# An antibody Fv against a bacterial protein-tyrosine-phosphatase

How does an antibody hold on to a surface where charged and oily side chains lie side by side? That was the problem on this largely helical face of a bacterial protein-tyrosine-phosphatase. Covering a leucine or an alanine usually pays, but covering a charge strips away its water, and something has to make up the cost.

Here is the target: MKFVTTLHKGWSILTRRLREQGVWVTLQWAWGRGLSYVTGVPVLRYSRVTPQLYVGPQFNAAGKRALEREGITAVVNLRTEFDDAAHGLAFPHYCYLPTIDDDSPSAEHFQRGVDFIRAQIAAGRKVYIHCKAGVGRAPTLAAAYLIAEGDTLDGAIARIKQARPFITITPPQMAALRTYAAELEQLRD

And here is the starting Fv: VH: QVQLVQSGAEVKKPGSSVKVSCKASGYLTVYDAISWVRQAPGQGLEYLGYIYPYSGFANYNEKFKGRVTITADKSTSTAYMELSSLRSEDTAVYYCARSRVPRRFDLPFDVWGQGTMVTVSS VL: DVVMTQSPLSLPVTLGQPASISCRSSQSRVHSGGKLEVNWFQQRPGQSPRRLIYKTSNRASGVPDRFSGSGSGTDFTLKISRVEAEDVGVYYCMQGLQFPLTFGQGTKLEIK

Folding the sequences together gives this model.
Amino acid sequence: MKFVTTLHKGWSILTRRLREQGVWVTLQWAWGRGLSYVTGVPVLRYSRVTPQLYVGPQFNAAGKRALEREGITAVVNLRTEFDDAAHGLAFPHYCYLPTIDDDSPSAEHFQRGVDFIRAQIAAGRKVYIHCKAGVGRAPTLAAAYLIAEGDTLDGAIARIKQARPFITITPPQMAALRTYAAELEQLRD
Amino acid sequence: QVQLVQSGAEVKKPGSSVKVSCKASGYLTVYDAISWVRQAPGQGLEYLGYIYPYSGFANYNEKFKGRVTITADKSTSTAYMELSSLRSEDTAVYYCARSRVPRRFDLPFDVWGQGTMVTVSS
Amino acid sequence: DVVMTQSPLSLPVTLGQPASISCRSSQSRVHSGGKLEVNWFQQRPGQSPRRLIYKTSNRASGVPDRFSGSGSGTDFTLKISRVEAEDVGVYYCMQGLQFPLTFGQGTKLEIK
């Protein structure tokens, strides 16, 4: 029954993506996410948002080596279900912010993530932000960082979609980003 | 208006440690960072590191390699700097400074504490 | 590390005359990819530093308009259009955009 349930979930995800994101973006999702799911190695073309900021899926030992070759030394992990440190996958600069899937980080975790990313990039490091698939939780935190760097909400999402067109930010995640952007606008004054 | 009030002057022996406090009298936000800077007598300014008090993240100048620790208590709006294995060349005035960083990483030190003299002598 | 080099290190000035302090950085860009900007601080004798200029050219609140900052690339300047007795002290440039944060050596402004 697990095999049939997995196929049914896969079909449901595929049809939803076709309806919501169109054929071309769904193909990019199938290639980018599908390849990383099978190999455990992120497809870096779909992960590099800026020269120092990367967003992607969970990686295995081979994936860790690929990220190391890219020069990544700092990682934010948003998974409640998997701690990289507990599986021998932690990077030298590691920020663990467990977040329920399809939800935003807590307010505290959200700000800790943005502060960590700023600090690493200011120190000349490359940062990889991940959740399981790299389409919800991780893009949300990446967008918050870009907003803090001066992007509009829409501009931040557009920059992430330039690299990773198949991201899917949920309504709670979008609401958290809107709140964050509004707070920052008040502080400009 | 935020003001930063530091703890009083200290005289220490070589090999000991010192912990200087920096209390903000006003409201600190999640976007505030507290930096520590020192100035030896007759010398220029030297950067030690910073902390985001709300999140607890700190970063240290490698020059002080493991001797400096910066902490904060967000409930009291107080930051702390501890310098261990003190030497005579650590004799200096130690300043805290605040930066409000709602956007890009930029620590422009818009408010400074009054300074804390730390004298290290045998 | 970004090296900030000030000149002159000592600046005697006649009251009412202009003063100019130069700050040169070892690089024009920071790790985050942005251009380098500088901050200027004044330290009067026996006092803690105070901010005069941020982001190269923006005057901090409460700073007289005789203070101005300019520059780009690696070359930055603080100008005082008309030096007053209260301007005596040491002036520091600093970059706050790339860790570790770094200061210039300081320029001691004195009245002749």

The structures and outcomes you will meet were all computed, not measured, and real binding may differ. Residues are numbered sequentially along each chain, not by an antibody scheme.

## CDR-H2, CDR-L1 and CDR-H1

Let us begin with heavy-chain Ser55→Asp. This CDR-H2 serine lay against target Arg112 and Asp115, hydrogen-bonding to the latter. Set against the running best, then the starting design, the variant's predicted affinity came out far behind. The Fv could not be placed with confidence, perhaps because a hydrogen-bond donor had become a negative charge facing another.

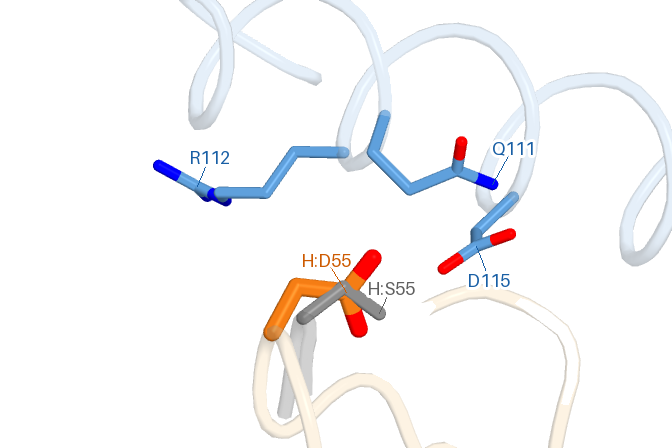
Heavy-chain Ser55→Asp laid onto the earlier pose, with the old side chain gray, the new one orange, and target Gln111, Arg112 and Asp115 blue. Each close-up shows one of several predicted models, with close polar atoms joined by dashes; the description keeps to bonds found in a majority of the models.

Next came light-chain His31→Thr + Ser32→Ile, in CDR-L1. The histidine rested on target Ala123 and Gly124, while the serine grazed target Gln52 and Ile121. This variant showed much poorer predicted binding. It had no dependable pose, and the effects of the two changes could not be separated.

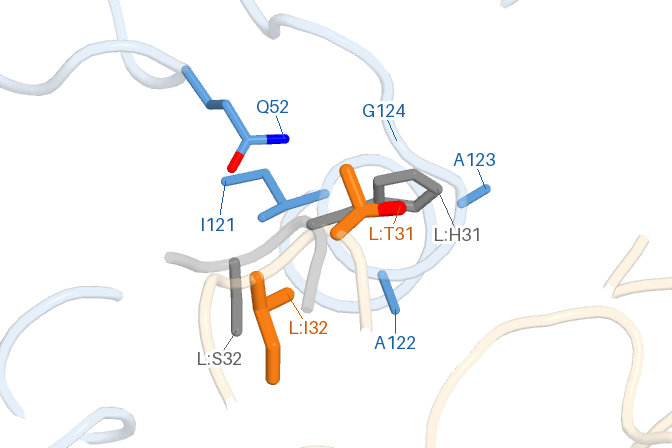
Light-chain His31→Thr + Ser32→Ile near target Gln52 and Ile121 through Gly124.

Heavy-chain Tyr31→Asp replaced a CDR-H1 ring that leaned on target Leu184 and Leu187. Swapping it in left the Fv a stronger predicted binder, and this became the running best. The aspartate formed a salt bridge with target Arg188, which plausibly outweighed the lost packing. Meanwhile, heavy-chain Val30 settled against target Leu187 and heavy-chain Tyr54 against target Glu108 and Gln111, although CDR-H3 lost backbone hydrogen bonds to target Arg118.

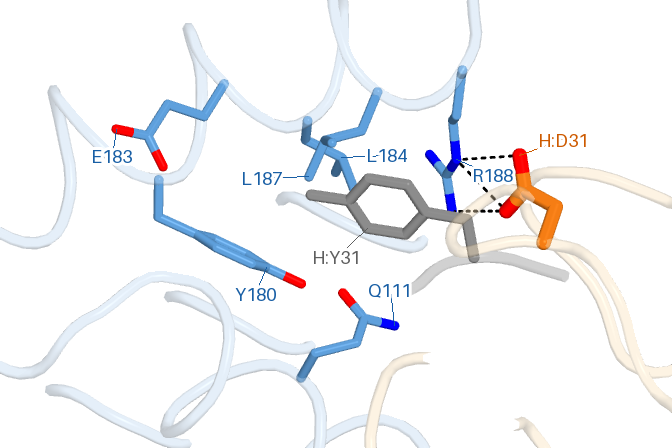
Heavy-chain Tyr31→Asp with target Leu184, Leu187 and Arg188.

What about heavy-chain Tyr54→Lys? This CDR-H2 tyrosine now touched target Glu108, Gln111 and Leu187. In the model, the change made the Fv bind far worse. No reliable pose emerged. Lysine might have paired with the glutamate, but a thin, charged chain was probably a poor substitute for a broad ring.

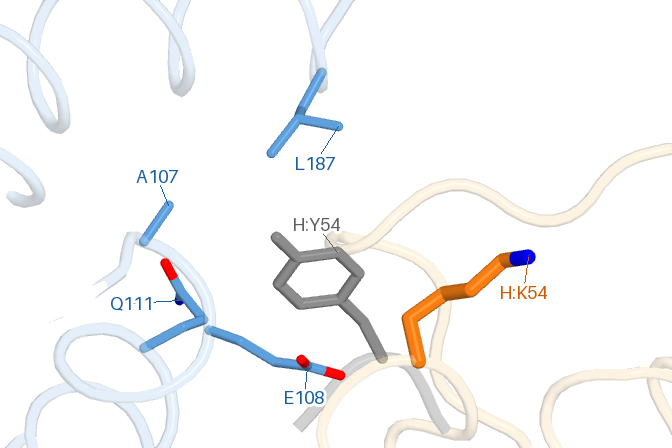
Heavy-chain Tyr54→Lys laid onto the earlier pose, beside target Glu108, Gln111 and Leu187.

## CDR-H3 and the loops around it

The next design combined heavy-chain Arg103→Val + light-chain Gln98→His. The CDR-H3 arginine sat near another positive charge, target Arg188, and the CDR-L3 glutamine brushed target Ala122. With both applied, predicted binding was reduced. The valine packed against target Glu149, and the histidine stayed marginal. Heavy-chain Pro102 gained a backbone hydrogen bond to target Arg188, while heavy-chain Tyr54 left target Glu108. These contacts did not readily explain the loss.

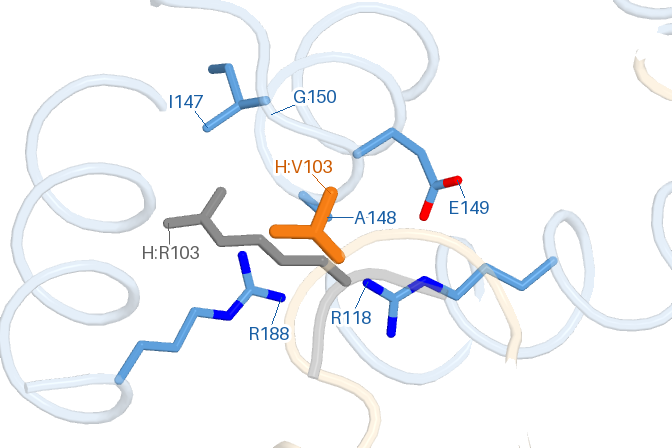
Heavy-chain Arg103→Val among target Arg118, Glu149 and Arg188.

Light-chain His31→Thr then appeared alone, removing the ring from target Ala123 and Gly124. The Fv's computed affinity held about steady, and the running best was kept. Threonine only skimmed target Ala122 through Gly124, so close packing there seemed dispensable. That cast suspicion on light-chain Ser32→Ile, or the combination, in the earlier pair, though the background had since changed.

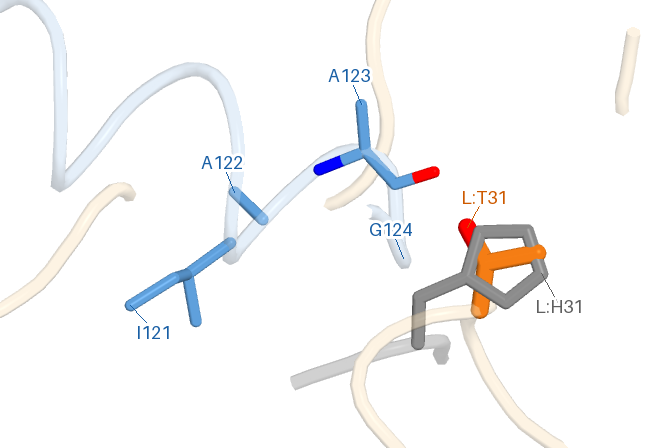
Light-chain His31→Thr beside target Ile121 through Gly124.

Now consider heavy-chain Arg104→Gly + light-chain His31→Ala. The arginine made glancing contact with target Arg118 and Glu149, and the histidine still covered target Ala123 and Gly124. Against the running best, modelled affinity came out far behind. There was no trustworthy pose to inspect. Trimming both side chains may have loosened both loops, but neither change could be blamed alone.

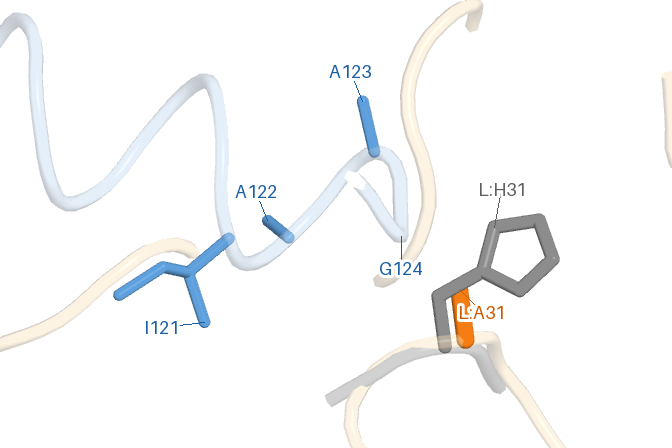
Light-chain His31→Ala laid onto the earlier pose, near target Ile121 through Gly124.

Back in CDR-H2 came heavy-chain Ser55→His + Phe57→His. The serine touched target Gln111 and Arg112 and hydrogen-bonded to Asp115, while the phenylalanine lay across target Asp115, Phe116 and Ala119. The variant showed much poorer computed binding. Its placement was uncertain. A histidine may have crowded the serine's niche, or been too polar to stand in for phenylalanine.

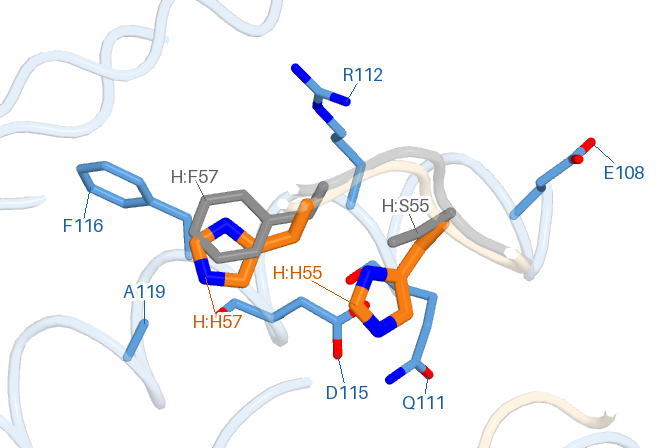
Heavy-chain Ser55→His + Phe57→His laid onto the earlier pose, with target Arg112, Asp115, Phe116 and Ala119.

## CDR-H1, CDR-H3 and the light-chain edge

Heavy-chain Val30→Arg altered a CDR-H1 residue nestled against target Gln111, Leu184 and Leu187. The swap left the Fv a far stronger predicted binder, and it was carried forward. Arginine reached a salt bridge with target Glu183, hydrogen-bonded to target Gln111, and packed along target Tyr180 and Leu184. It probably suited this mixed patch because its stem could cover nonpolar surface while its tip found polar partners.

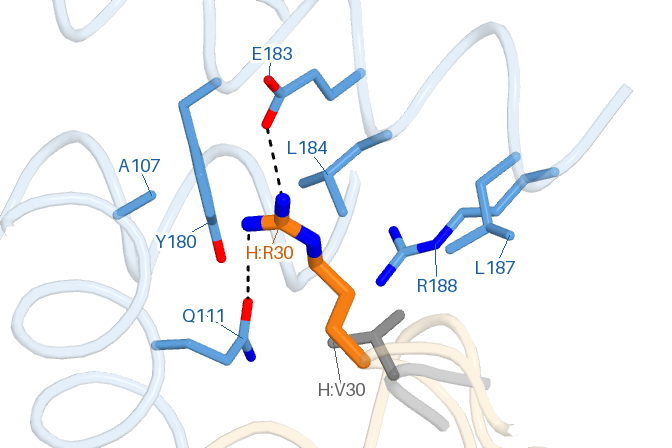
Heavy-chain Val30→Arg with target Gln111, Tyr180, Glu183 and Leu184.

Light-chain His31→Glu returned to the histidine on target Ala123 and Gly124. This change was predicted to make the Fv bind far worse. The model found no convincing placement. Since threonine had been tolerated, the likelier trouble was the negative charge, set beside target residues with no side chains to balance it.

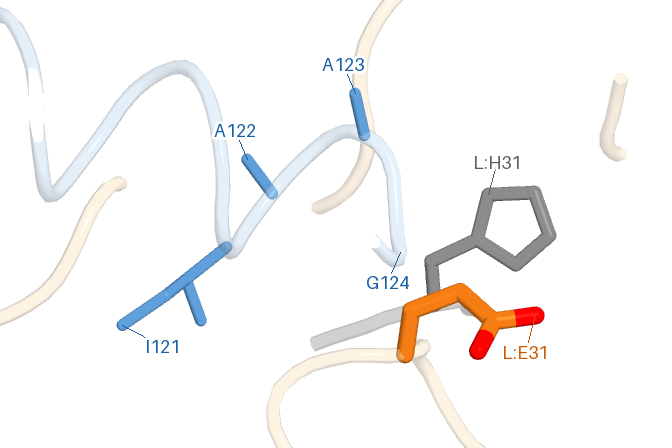
Light-chain His31→Glu next to target Ile121 through Gly124.

Heavy-chain Val101→Pro modified CDR-H3 at a residue that only just reached target Arg118. Expected affinity fell steeply. The Fv adopted a different pose, in which the proline made no consistent target contact. Proline restricts the backbone and removes its amide hydrogen, so it may have reshaped the loop.

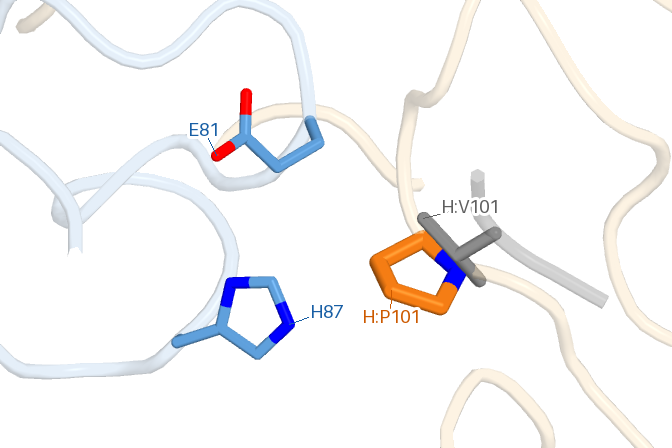
Heavy-chain Val101→Pro with the old binder laid onto the new pose, near target Glu81 and His87.

Then came heavy-chain Asp31→Ile + light-chain Phe99→Leu. The aspartate touched target Leu187 and held the salt bridge to target Arg188, whereas the CDR-L3 phenylalanine by now had no stable contact. Predicted affinity came out ahead, and the pair entered the running best. Isoleucine gave up the salt bridge but stayed on target Leu187. Leucine fitted against target Ala119, Ala122 and Ala123, with a backbone-to-backbone hydrogen bond to Ala122. Better nonpolar fit was a plausible reason, though this design could not apportion the credit.

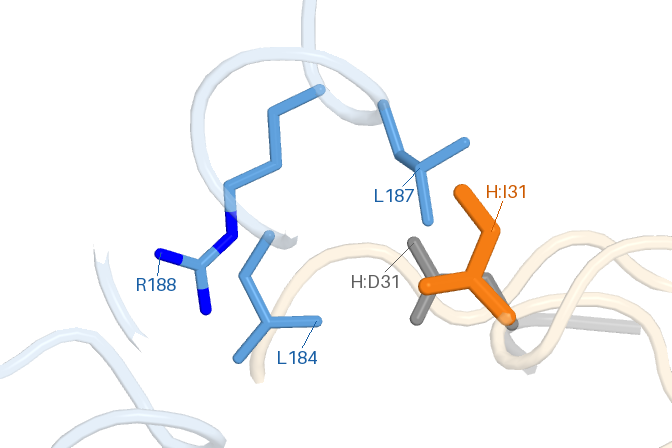
Heavy-chain Asp31→Ile beside target Leu184, Leu187 and Arg188.

## Along the target helix from Asp115 to Ala123

Heavy-chain Tyr50→Phe took the hydroxyl from a CDR-H2 residue in faint contact with target Ala119. The variant showed essentially unchanged predicted binding and was not kept. Phenylalanine made the same faint contact, suggesting that the hydroxyl contributed little.

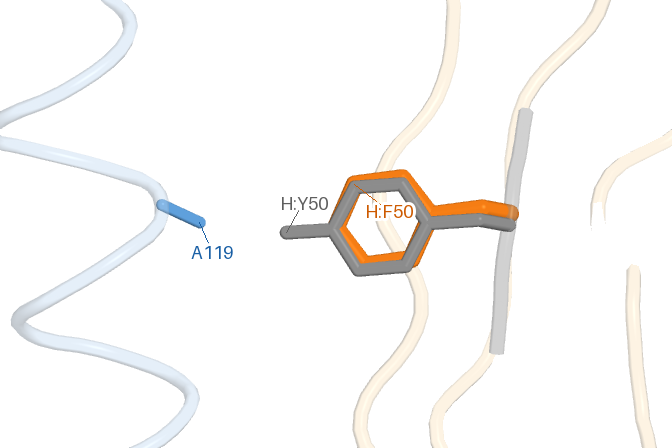
Heavy-chain Tyr50→Phe near target Ala119.

Light-chain His31→Tyr enlarged the ring that now rested on target Ala122, Ala123 and Gly124. It left the Fv about as good a binder in the model, and histidine stayed. Tyrosine still covered target Ala123 and Gly124, consistent with a position that accepted several uncharged, polar side chains.

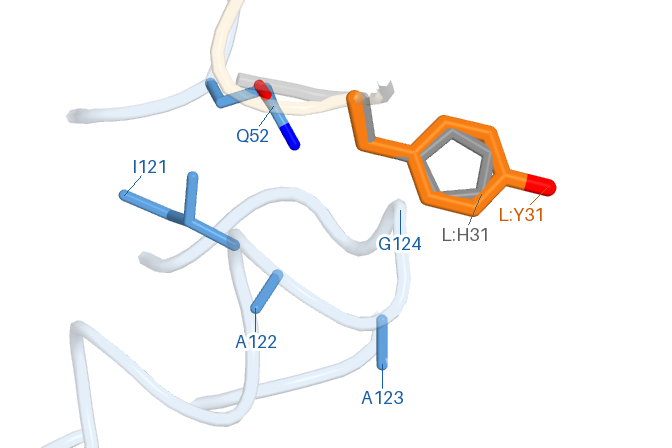
Light-chain His31→Tyr with target Gln52 and Ile121 through Gly124.

In heavy-chain Tyr52→Phe + Arg104→Gly, the outgoing CDR-H2 tyrosine lay against target Asp115, and the arginine lightly touched target Ala148 and Glu149. With these applied, predicted binding was enhanced, and both were carried forward. Phenylalanine kept the tyrosine's contact, while the glycine's backbone hydrogen-bonded to target Arg118 and to the backbone of target Ala148. Glycine may have let the loop settle closer, although neither change was tested alone. Its presence here suggested that its earlier pairing had suffered from light-chain His31→Ala, or from the different background.

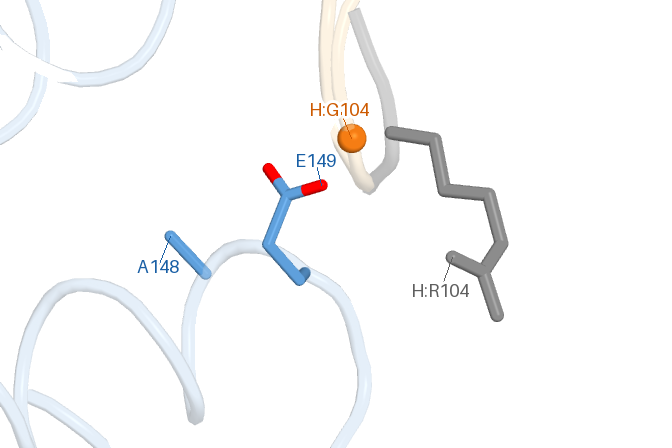
Heavy-chain Arg104→Gly beside target Ala148 and Glu149.

Light-chain Leu99→Phe put the ring back where leucine contacted target Ala119, Ala122 and Ala123 and bonded to the Ala122 backbone. Computed affinity fell, so leucine remained. Phenylalanine held no lasting contact, and new packing elsewhere, heavy-chain Lys74 on target Glu108 and heavy-chain Arg103 on target Glu149, apparently did not compensate. This change isolated the value of leucine, which probably fitted the alanine patch more easily than a rigid ring.

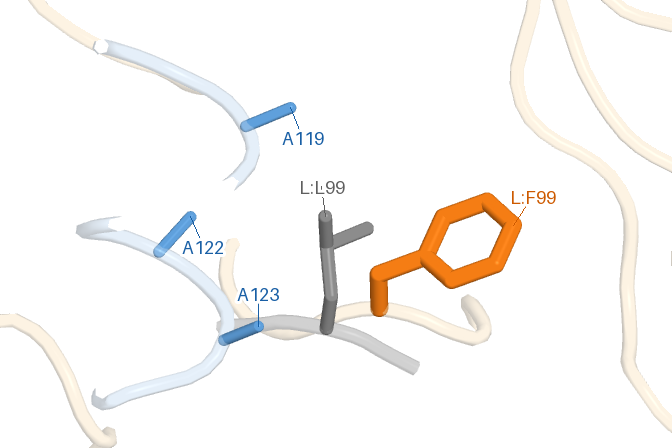
Light-chain Leu99→Phe with target Ala119, Ala122 and Ala123.

## The interface as a whole

The best design overall carried heavy-chain Val30→Arg + Tyr31→Ile + Tyr52→Phe + Arg104→Gly and light-chain Phe99→Leu. It was predicted to bind far better than the start, with a confidently modelled interface.

Here is its sequence: VH: QVQLVQSGAEVKKPGSSVKVSCKASGYLTRIDAISWVRQAPGQGLEYLGYIFPYSGFANYNEKFKGRVTITADKSTSTAYMELSSLRSEDTAVYYCARSRVPRGFDLPFDVWGQGTMVTVSS VL: DVVMTQSPLSLPVTLGQPASISCRSSQSRVHSGGKLEVNWFQQRPGQSPRRLIYKTSNRASGVPDRFSGSGSGTDFTLKISRVEAEDVGVYYCMQGLQLPLTFGQGTKLEIK

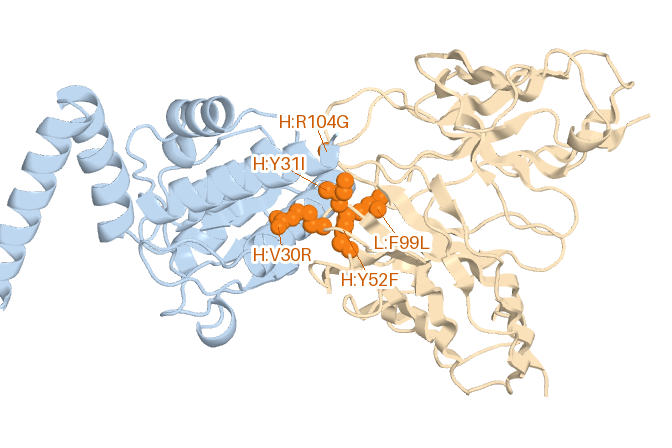
The whole final complex, with the target pale blue, the binder pale orange, and side chains that differ from the start as orange spheres.

So what did this target want? In CDR-H1, the predictions favored a long, positive side chain at heavy-chain 30, reaching target Glu183. Heavy-chain 31 could offer either aspartate to target Arg188 or isoleucine to target Leu187. In CDR-H2, they favored a small hydrogen-bonding residue at heavy-chain 55, facing target Asp115, with aromatic rings at heavy-chain 52, 54 and 57.

Elsewhere, the favored design relied on backbone bonds and nonpolar fit. Heavy-chain Gly104, introduced alongside Phe52, presented its backbone to target Arg118 and Ala148. Light-chain Leu99 covered the target's alanine patch, with heavy-chain Phe105 also on target Ala122. Light-chain 31 accepted histidine, threonine or tyrosine.

The predictions argued against negative charge at heavy-chain 55 or light-chain 31, lysine at heavy-chain 54, proline at heavy-chain 101, and phenylalanine in place of light-chain Leu99.